# Side-chain changes in a nanobody against Enhancer of rudimentary homolog

A protein surface that mixes charged, amide and hydrocarbon side chains poses a double problem: a binder must cover the nonpolar groups while compensating the polar ones for the water they lose. The site considered here, formed by helices, a strand and loops of Enhancer of rudimentary homolog from Plasmodiidae, presented such a surface. All structures and binding effects described below were inferred by computation, and none was measured.

Target sequence: MNAGYSDVVLLVQFSRKIESRTFVEYNSLKLALNGICQLYEQAIKENDPSVQRITYNMNDLFLYIDNIQKMTIMLFHQPTWTYKPHDKKWIKQKLVEHIKDQIGQ

Starting nanobody (VHH) sequence: EVQLVESGGGVVQPGGSLRLSCAASGFTDSIQSMYWYRQAAGIERELIASIYTSGRKLYVDSVKGRFTISRDNSENTMYLQMNSLRAEDTGLYYCAAQVLAGRKANEYWGQGTLVTVSS

Structure prediction before any mutation:
């Protein structure tokens, strides 16, 4: 993949303040979904630094996402040369599929 | 910039053990996650193990209990300890890293190391 274009952009607003907005560019949806898992895993470690093994179920991850003010995945659509926005509901569905693929289910 | 170099591949008998290494150069603070993939002849490359900065590890069912992924941050090296090897584990093993630089996450790949499990 050429580094000149990003196929996926994750937009996040962590709180009601506009200054809490950030974004991360990824070269694939798989990488973006991994990035969302890592956001949650880092929040767990910051909340309880004594945790040596991080485990969580999908409901825990979904609650974390729900507590974020806004989360959008933008997918680059090459036929129209535009980004298509996808909301938390779509993201949760893709996370289920993504984690099942990684564990062989 | 990132370079990944795999090593430790070779020929081993069924039931044997092998330890793969992936040396990363350039940036340890920017690595979010590292992966091992394998590719058997005529098959698409498959993810087999993941390790994240949180310490979380994931394995596919076919290697769970036999393979262990680990990372030594002081040497910027990831390892795959492979035990109880089987003929179906034969293939080219790649390491990969997801790196966040500024606001862009990129994936970098090594060139692969060959593992052959044969009697």
């Amino acid at each position: 993949m050429n580094a000149g274009y990003s196929d996926v952009v994750l937009l996040v607003q962590f709180s009601r303040k506009i200054e809490s907005r950030t974004f991360v560019e990824y070269n694939s949806l798989k990488l973006a979904l991994n990035g969302i898992c890592q956001l949650y895993e880092q929040a767990i470690k910051e909340n309880d630094p004594s945790v040596q093994r991080i485990t969580y179920n999908m409901n825990d991850l979904f609650l974390y996402i729900d507590n974020i003010q806004k989360m959008t995945i933008m997918l680059f659509h090459q036929p129209t040369w535009t980004y298509k926005p996808h909301d938390k509901k779509w993201i949760k569905q893709k996370l289920v599929e993504h984690i099942k693929d990684q564990i062989g289910q | 910039e990132v370079q990944l170099v795999e090593s430790g591949g070779g020929v081993v008998q069924p039931g044997g053990s092998l330890r793969l290494s992936c040396a990363a150069s350039g940036f340890t603070d920017s690595i979010q996650s590292m992966y091992w993939y394998r590719q058997a002849a005529g098959i698409e490359r498959e993810l087999i193990a993941s390790i994240y900065t949180s310490g979380r590890k994931l394995y596919v069912d076919s290697v769970k209990g036999r393979f262990t992924i680990s990372r030594d941050n002081s040497e910027n090296t990831m390892y795959l300890q492979m035990n109880s090897l089987r003929a179906e584990d034969t293939g080219l093993y790649y390491c990969a890293a997801q790196v966040l630089a500024g606001r862009k996450a990129n994936e970098y790949w090594g060139q692969g190391t060959l593992v052959t499990v044969s009697s």

Residues are numbered sequentially along each chain, without an antibody numbering scheme, and belong to the nanobody unless assigned to the target. Each mutant was made from the best design at that point, called the template. The starting design had no reliably modelled position on the target.

## 1. R56L + Q98L

R56L in CDR2 and Q98L in CDR3 were together predicted to destabilize the complex. Both replaced polar groups with hydrocarbon. Neither design could be placed with confidence, so contacts offered no explanation, and the template was kept.

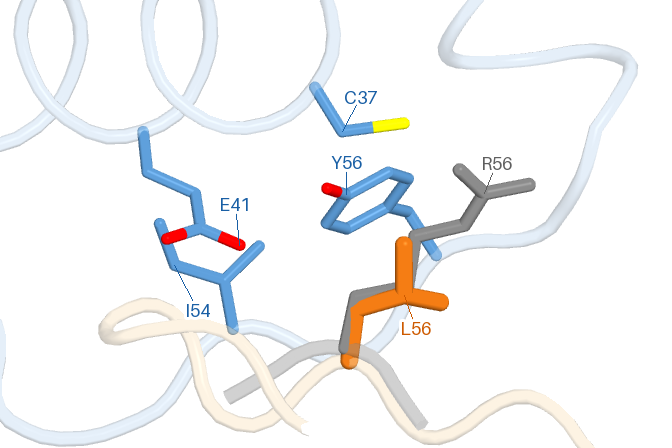
R56L near target C37, E41, I54 and Y56 (blue), with the old side chain in gray, the new one in orange and the old binder laid onto the new pose. Here and below, any dashes link polar atoms that lie close in one sampled model; the text counts only contacts that most of the models share.

## 2. S50G + Y59K

S50G + Y59K was predicted to leave stability about the same. CDR2 lost a hydroxyl and exchanged an aromatic ring for a flexible cation, but the binding mode remained uncertain. Neither change was retained.

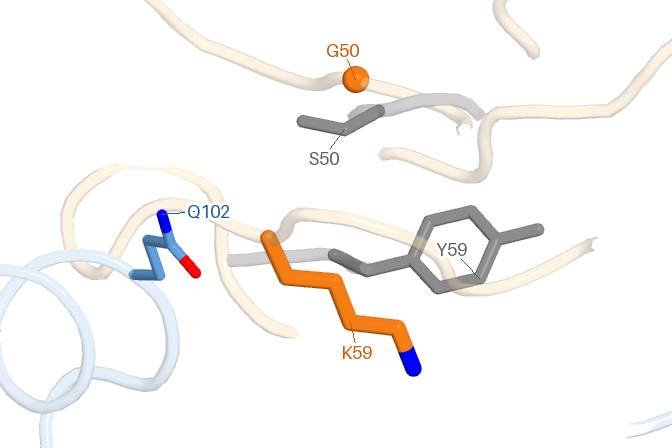
S50G and Y59K, shown with target Q102.

## 3. S50V + Q98F

The combination S50V + Q98F was predicted to destabilize the complex and was discarded. It added nonpolar bulk to CDR2 and CDR3 without producing a dependable pose, so the result could not be traced to particular contacts.

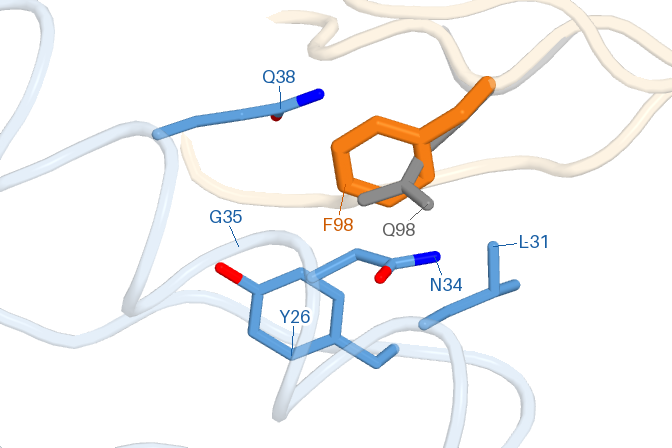
Q98F among target Y26, L31, N34, G35 and Q38.

## 4. R56Y + L100H

For R56Y + L100H, the prediction was a less stable complex. A phenol replaced a positive charge in CDR2, and a polar ring replaced leucine in CDR3. The nanobody's placement was still unresolved, leaving the cause unknown, and the starting design remained the template.

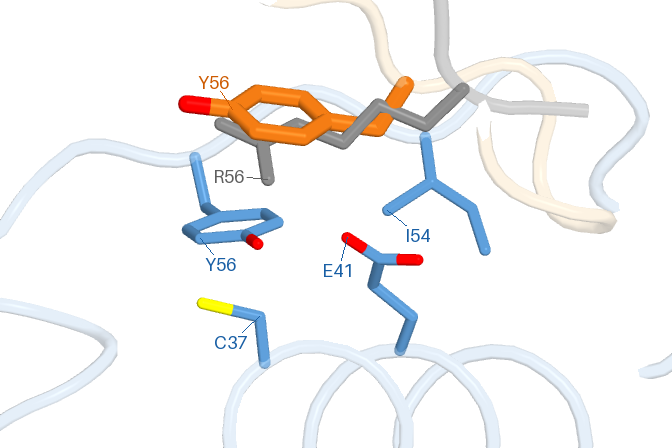
R56Y beside target C37, E41, I54 and Y56.

## 5. S54I + Y59I

S54I + Y59I was predicted to stabilize the complex greatly, and this CDR2 mutant became the template. A defined pose emerged, with nanobody I54 resting against target E41 and K45 and I59 just grazing target I103. Glutamate and lysine carry methylene groups beneath their charges, which plausibly gave isoleucine a nonpolar surface to cover. The two changes were not tested separately.

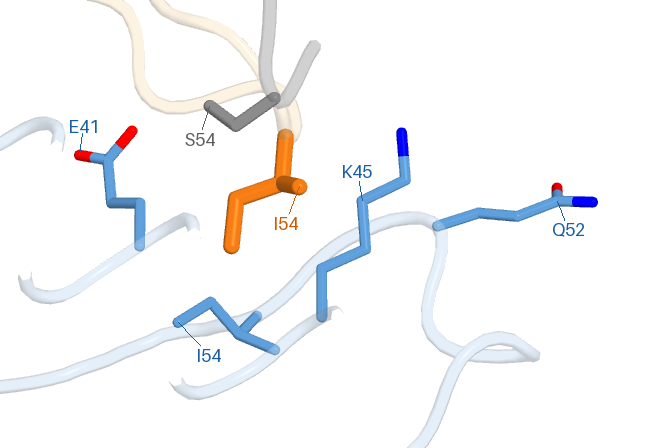
S54I with target E41, K45, Q52 and I54.

## 6. S33H + E107Q

Introducing S33H + E107Q was predicted to destabilize the complex, so the template stood. In CDR1, H33 hydrogen-bonded to and lay against target N34, which serine had scarcely reached. In CDR3, Q107 kept the contact with target L31 but lacked the salt bridge from E107 to target K30. Losing that charge pair may have outweighed the new hydrogen bond.

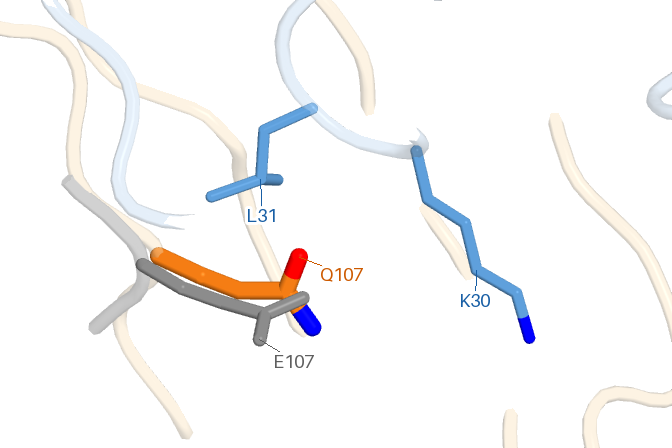
E107Q next to target K30 and L31.

## 7. R56M + K57I

The CDR2 pair R56M + K57I was predicted to stabilize the complex and was carried forward. Like arginine, M56 lay against target Y56 and I99, but it also reached target C37 and made a backbone hydrogen bond to target E41. K57 had held a positive charge near target R53, whereas I57 packed against that residue. Relief of repulsion and a better nonpolar fit could both have contributed. Nearby, T53 gained a hydrogen bond to target E41, and nanobody I54 met target I44.

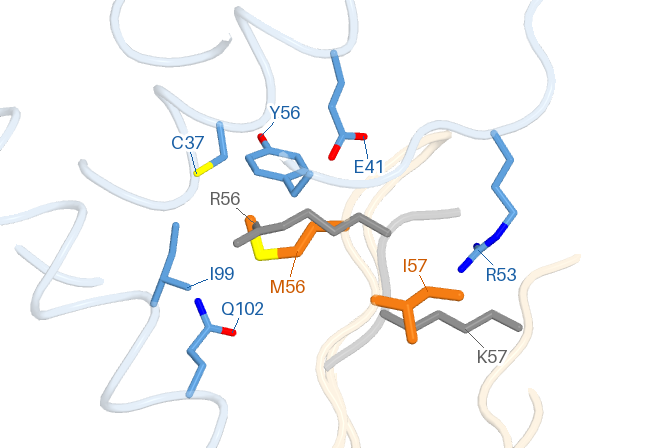
R56M and K57I with target C37, E41, R53, Y56, I99 and Q102.

## 8. Y52V + L58I

Y52V + L58I was predicted to destabilize the complex severely and was rejected. In CDR2, Y52 had hydrogen-bonded to target N34 and covered target N34, C37 and E41; valine only brushed target N34 and Q102. I58 kept leucine's contact with target Q102 but lost target I103. Despite new contacts at target Q38, the bond from S50 to target Q102 disappeared, as did the backbone bond joining I54 of each chain. Valine was probably too small to replace the ring along this helix, although L58I may have shared the cost.

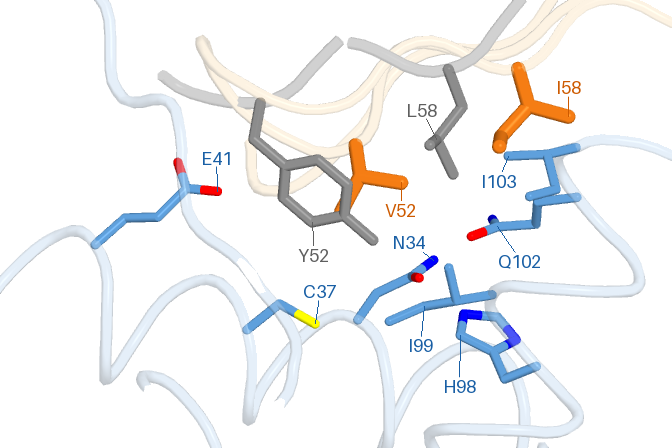
Y52V and L58I with target N34, C37, E41, Q102 and I103.

## 9. M56F + K104I

With M56F + K104I, the complex was predicted to be less stable, and the template was unchanged. F56 contacted target E41 and Y56 but gave up methionine's contacts with target C37 and I99. Backbone hydrogen bonds from nanobody positions 54 to 56 were also lost, suggesting that the rigid ring fitted less readily than a flexible thioether. In CDR3, I104 lay against target E25 as lysine had, and R103 gained a bond to the backbone of target F23.

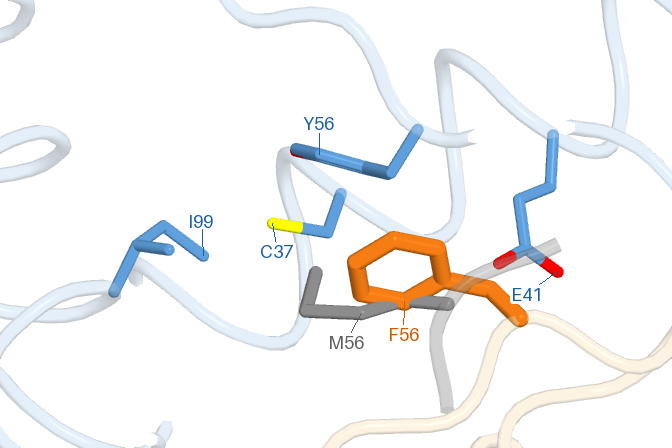
M56F among target C37, E41, Y56 and I99.

## 10. Q32L + Q98K

Q32L + Q98K was predicted to destabilize the complex strongly and was dropped. In the template, Q32 of CDR1 touched target Q38, while Q98 of CDR3 lay against target L31 and hydrogen-bonded to its backbone and to target N34. The mutant had no reliable pose. Lysine cannot both donate and accept hydrogen bonds as an amide does, which may have mattered here.

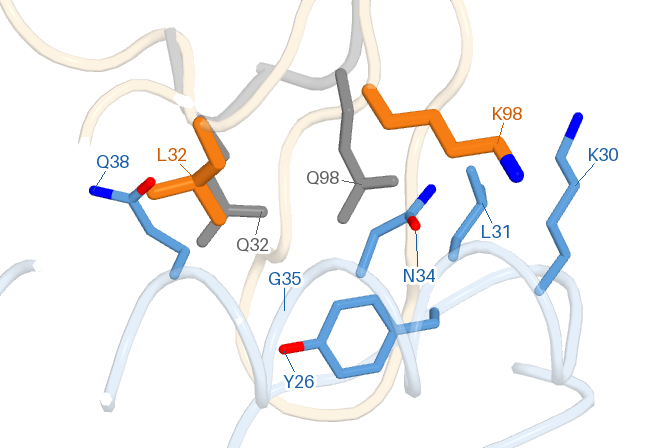
Q32L and Q98K laid onto the template's pose, with target Y26, K30, L31, N34, G35 and Q38.

## 11. T53I + Q98E

For T53I + Q98E, a large destabilization was predicted, and neither change was kept. The binding mode became uncertain. Isoleucine removed the CDR2 hydroxyl that had bonded to target E41. Glutamate preserved the shape of Q98 but could not donate a hydrogen bond to the backbone of target L31. Either loss might have contributed.

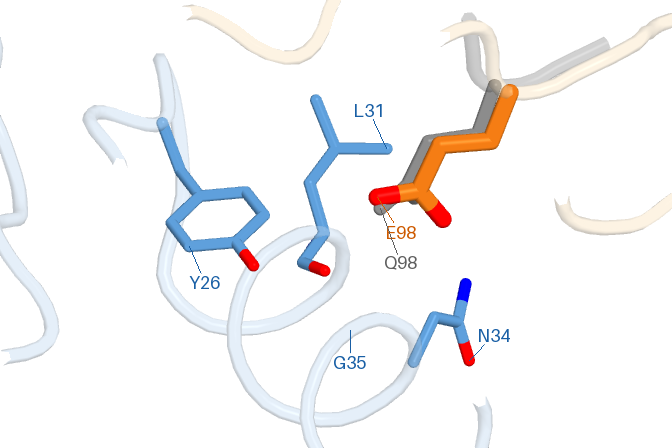
Q98E beside target Y26, L31, N34 and G35.

## 12. T53I + I54G

T53I + I54G was predicted to destabilize the complex and was set aside. I53 only skimmed target Q38 and E41, losing threonine's hydrogen bonds to the latter. G54 retained a backbone bond to target E41, but lost the packing against target I44 and Q52 and the backbone pairing with target I54. New contacts at target N34 and Q38 apparently did not make up for the looser CDR2.

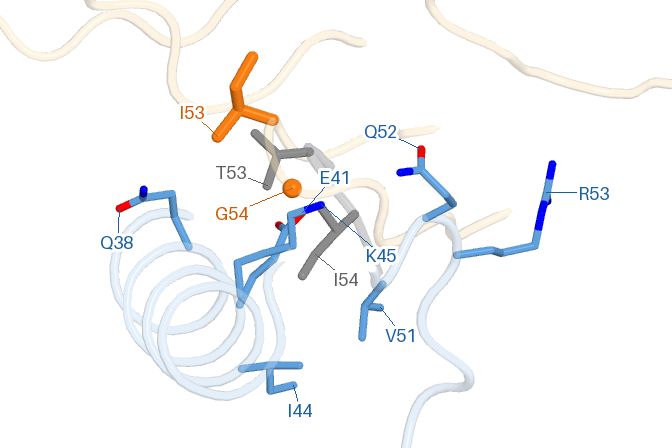
T53I and I54G with target Q38, E41, I44, K45, Q52 and R53.

## 13. Q32Y + E107W

Together, Q32Y + E107W were predicted to destabilize the complex sharply, leaving the template in place. Q32 had contacted target Q38, and E107 had paired with target K30 while touching target L31. The mutant could not be positioned confidently. Loss of the acid at 107 was again a possible cause, as was aromatic bulk at either position.

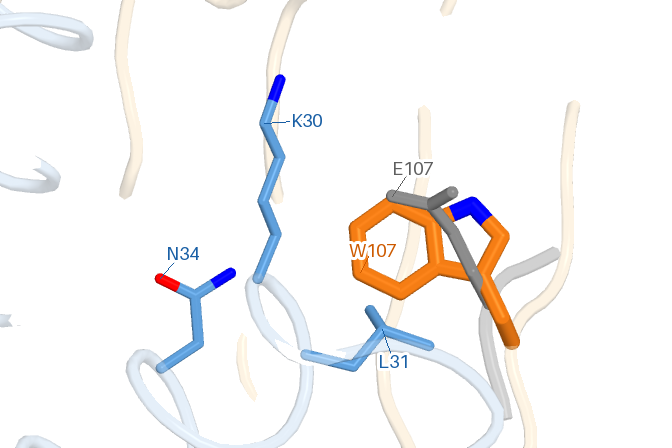
E107W near target K30, L31 and N34.

## 14. S50Y + T53Q

S50Y + T53Q was predicted to leave stability essentially unchanged and was not adopted. Y50 exchanged serine's hydrogen bond to target Q102 for one to target N34 and leaned on both residues. Q53 lost threonine's side-chain bond to target E41 but kept the backbone bond and touched target Q38. The backbones of nanobody Q53 and I54 also bonded to target R53, so gains and losses seemed to balance.

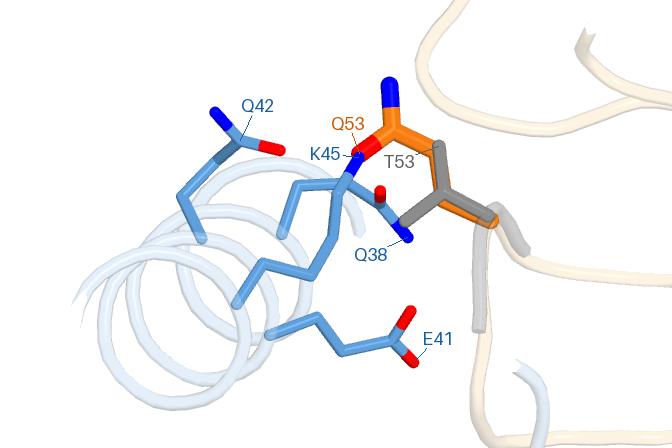
T53Q with target Q38, E41, Q42 and K45.

## 15. I54A + L100F

The mutant I54A + L100F was predicted to destabilize the complex greatly and was discarded. A54 contacted only target K45, giving up isoleucine's interactions with target E41, I44, Q52 and I54. Hydrogen bonds from S50 and T53 were lost too. In CDR3, F100 sat more fully against target V24 than leucine had, but this appeared a poor exchange for the CDR2 contacts.

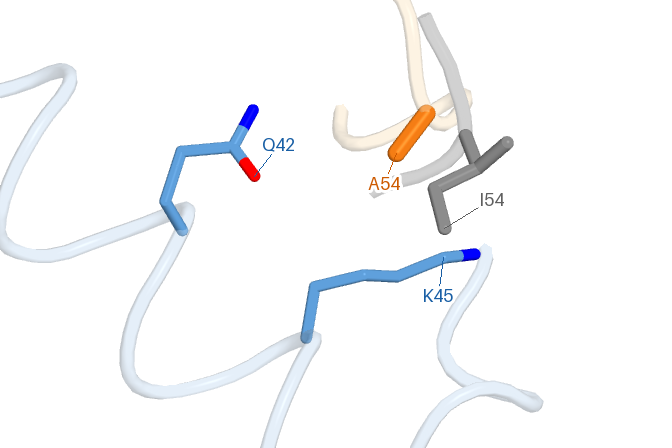
I54A near target Q42 and K45, with the old binder laid onto the new pose.

## 16. L58Y + A105I

L58Y + A105I gave a large predicted destabilization, and the template was retained. L58 had rested against target Q102 and I103, while A105 in CDR3 had paired backbones with target E25 and touched target Y26. No dependable pose remained. A β-branched residue might have crowded this close approach to the target strand, or tyrosine might have been too large at 58.

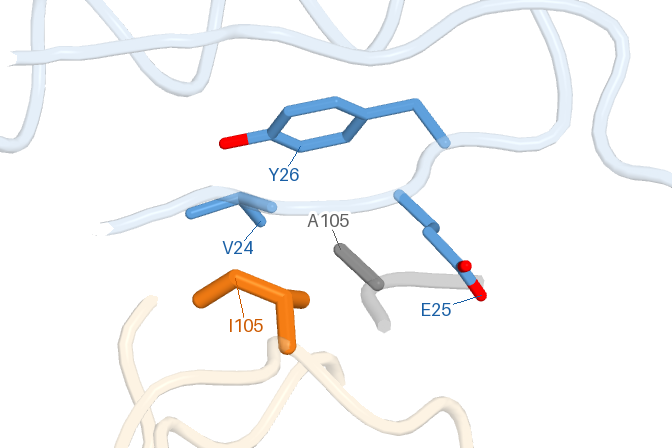
A105I alongside target V24, E25 and Y26.

## 17. I54G + M56E

I54G + M56E was predicted to destabilize the complex severely and was rejected. Glycine again kept only a backbone bond to target E41. E56 lost methionine's contacts with target C37 and I99 and lay against target E41 and Y56, while T53 no longer bonded to target E41. Placing two carboxylates together probably compounded the loss of nonpolar packing.

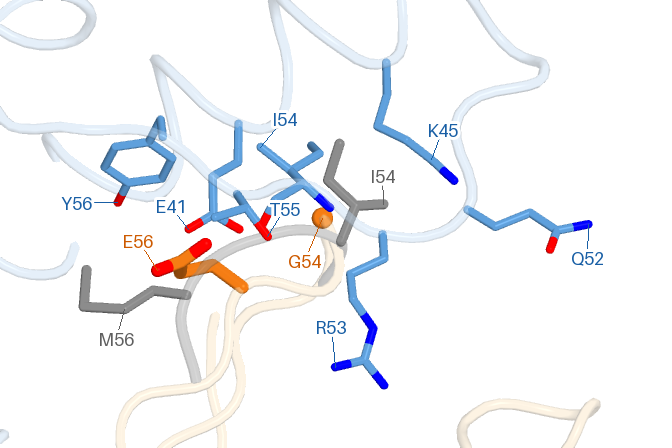
I54G and M56E with target E41, K45, Q52, R53, I54 and Y56.

## 18. L58N + I59Y

L58N + I59Y was predicted to stabilize the complex greatly and became the template. N58 preserved leucine's contacts with target Q102 and I103 and added a hydrogen bond to target Q102, a plausible benefit of matching one amide with another. Y59, which restored the starting residue, touched the same pair only lightly. Elsewhere, T53 gained a backbone bond to target R53 and Q98 packed against target N34, while Y37 lost its bond to target K30. The share due to each change was unresolved.

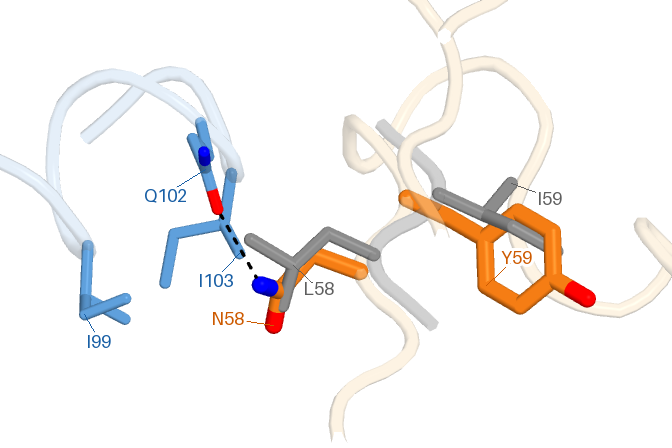
L58N and I59Y with target I99, Q102 and I103.

## The resulting interface

Mutant 18 was the best design overall, differing from the start by S54I + R56M + K57I + L58N. Its interface was modelled with confidence, and its complex was predicted to be far more stable than that of the starting nanobody.

Final sequence: EVQLVESGGGVVQPGGSLRLSCAASGFTDSIQSMYWYRQAAGIERELIASIYTIGMINYVDSVKGRFTISRDNSENTMYLQMNSLRAEDTGLYYCAAQVLAGRKANEYWGQGTLVTVSS

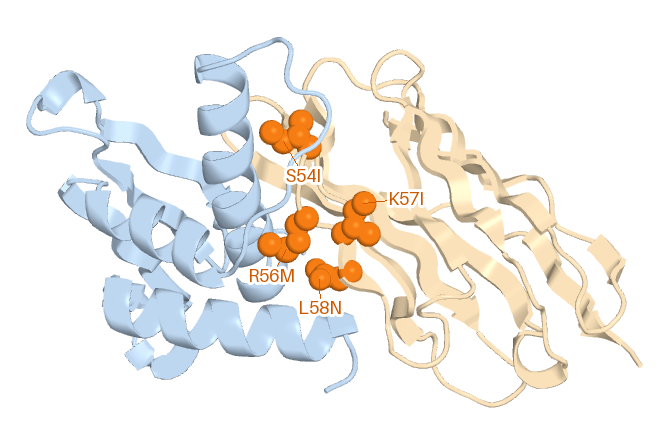
The whole final complex, with the target in pale blue, the nanobody in pale orange and side chains that differ from the start as orange spheres.

The predictions favored a CDR2 that surrounded target E41 with backbone hydrogen bonds, flanked by nonpolar side chains: isoleucine at 54 against target I44, K45 and Q52, flexible methionine at 56 against target C37, Y56 and I99, and uncharged isoleucine at 57. They also favored polar partners for the target's amides, with Y52 and Q98 at target N34, T53 at target Q38, and S50 and N58 at target Q102. In CDR3, the preferred arrangement paired the backbones of R103 and the small A105 with target E25 and kept an acid at 107 opposite target K30.

The predictions disfavored mutants that shrank nanobody position 52 or 54, placed isoleucine at 53, put a ring or an acid at 56, enlarged 58 and 105, or replaced Q98 or E107. Because changes were made in pairs, each preference at a single position remained an inference.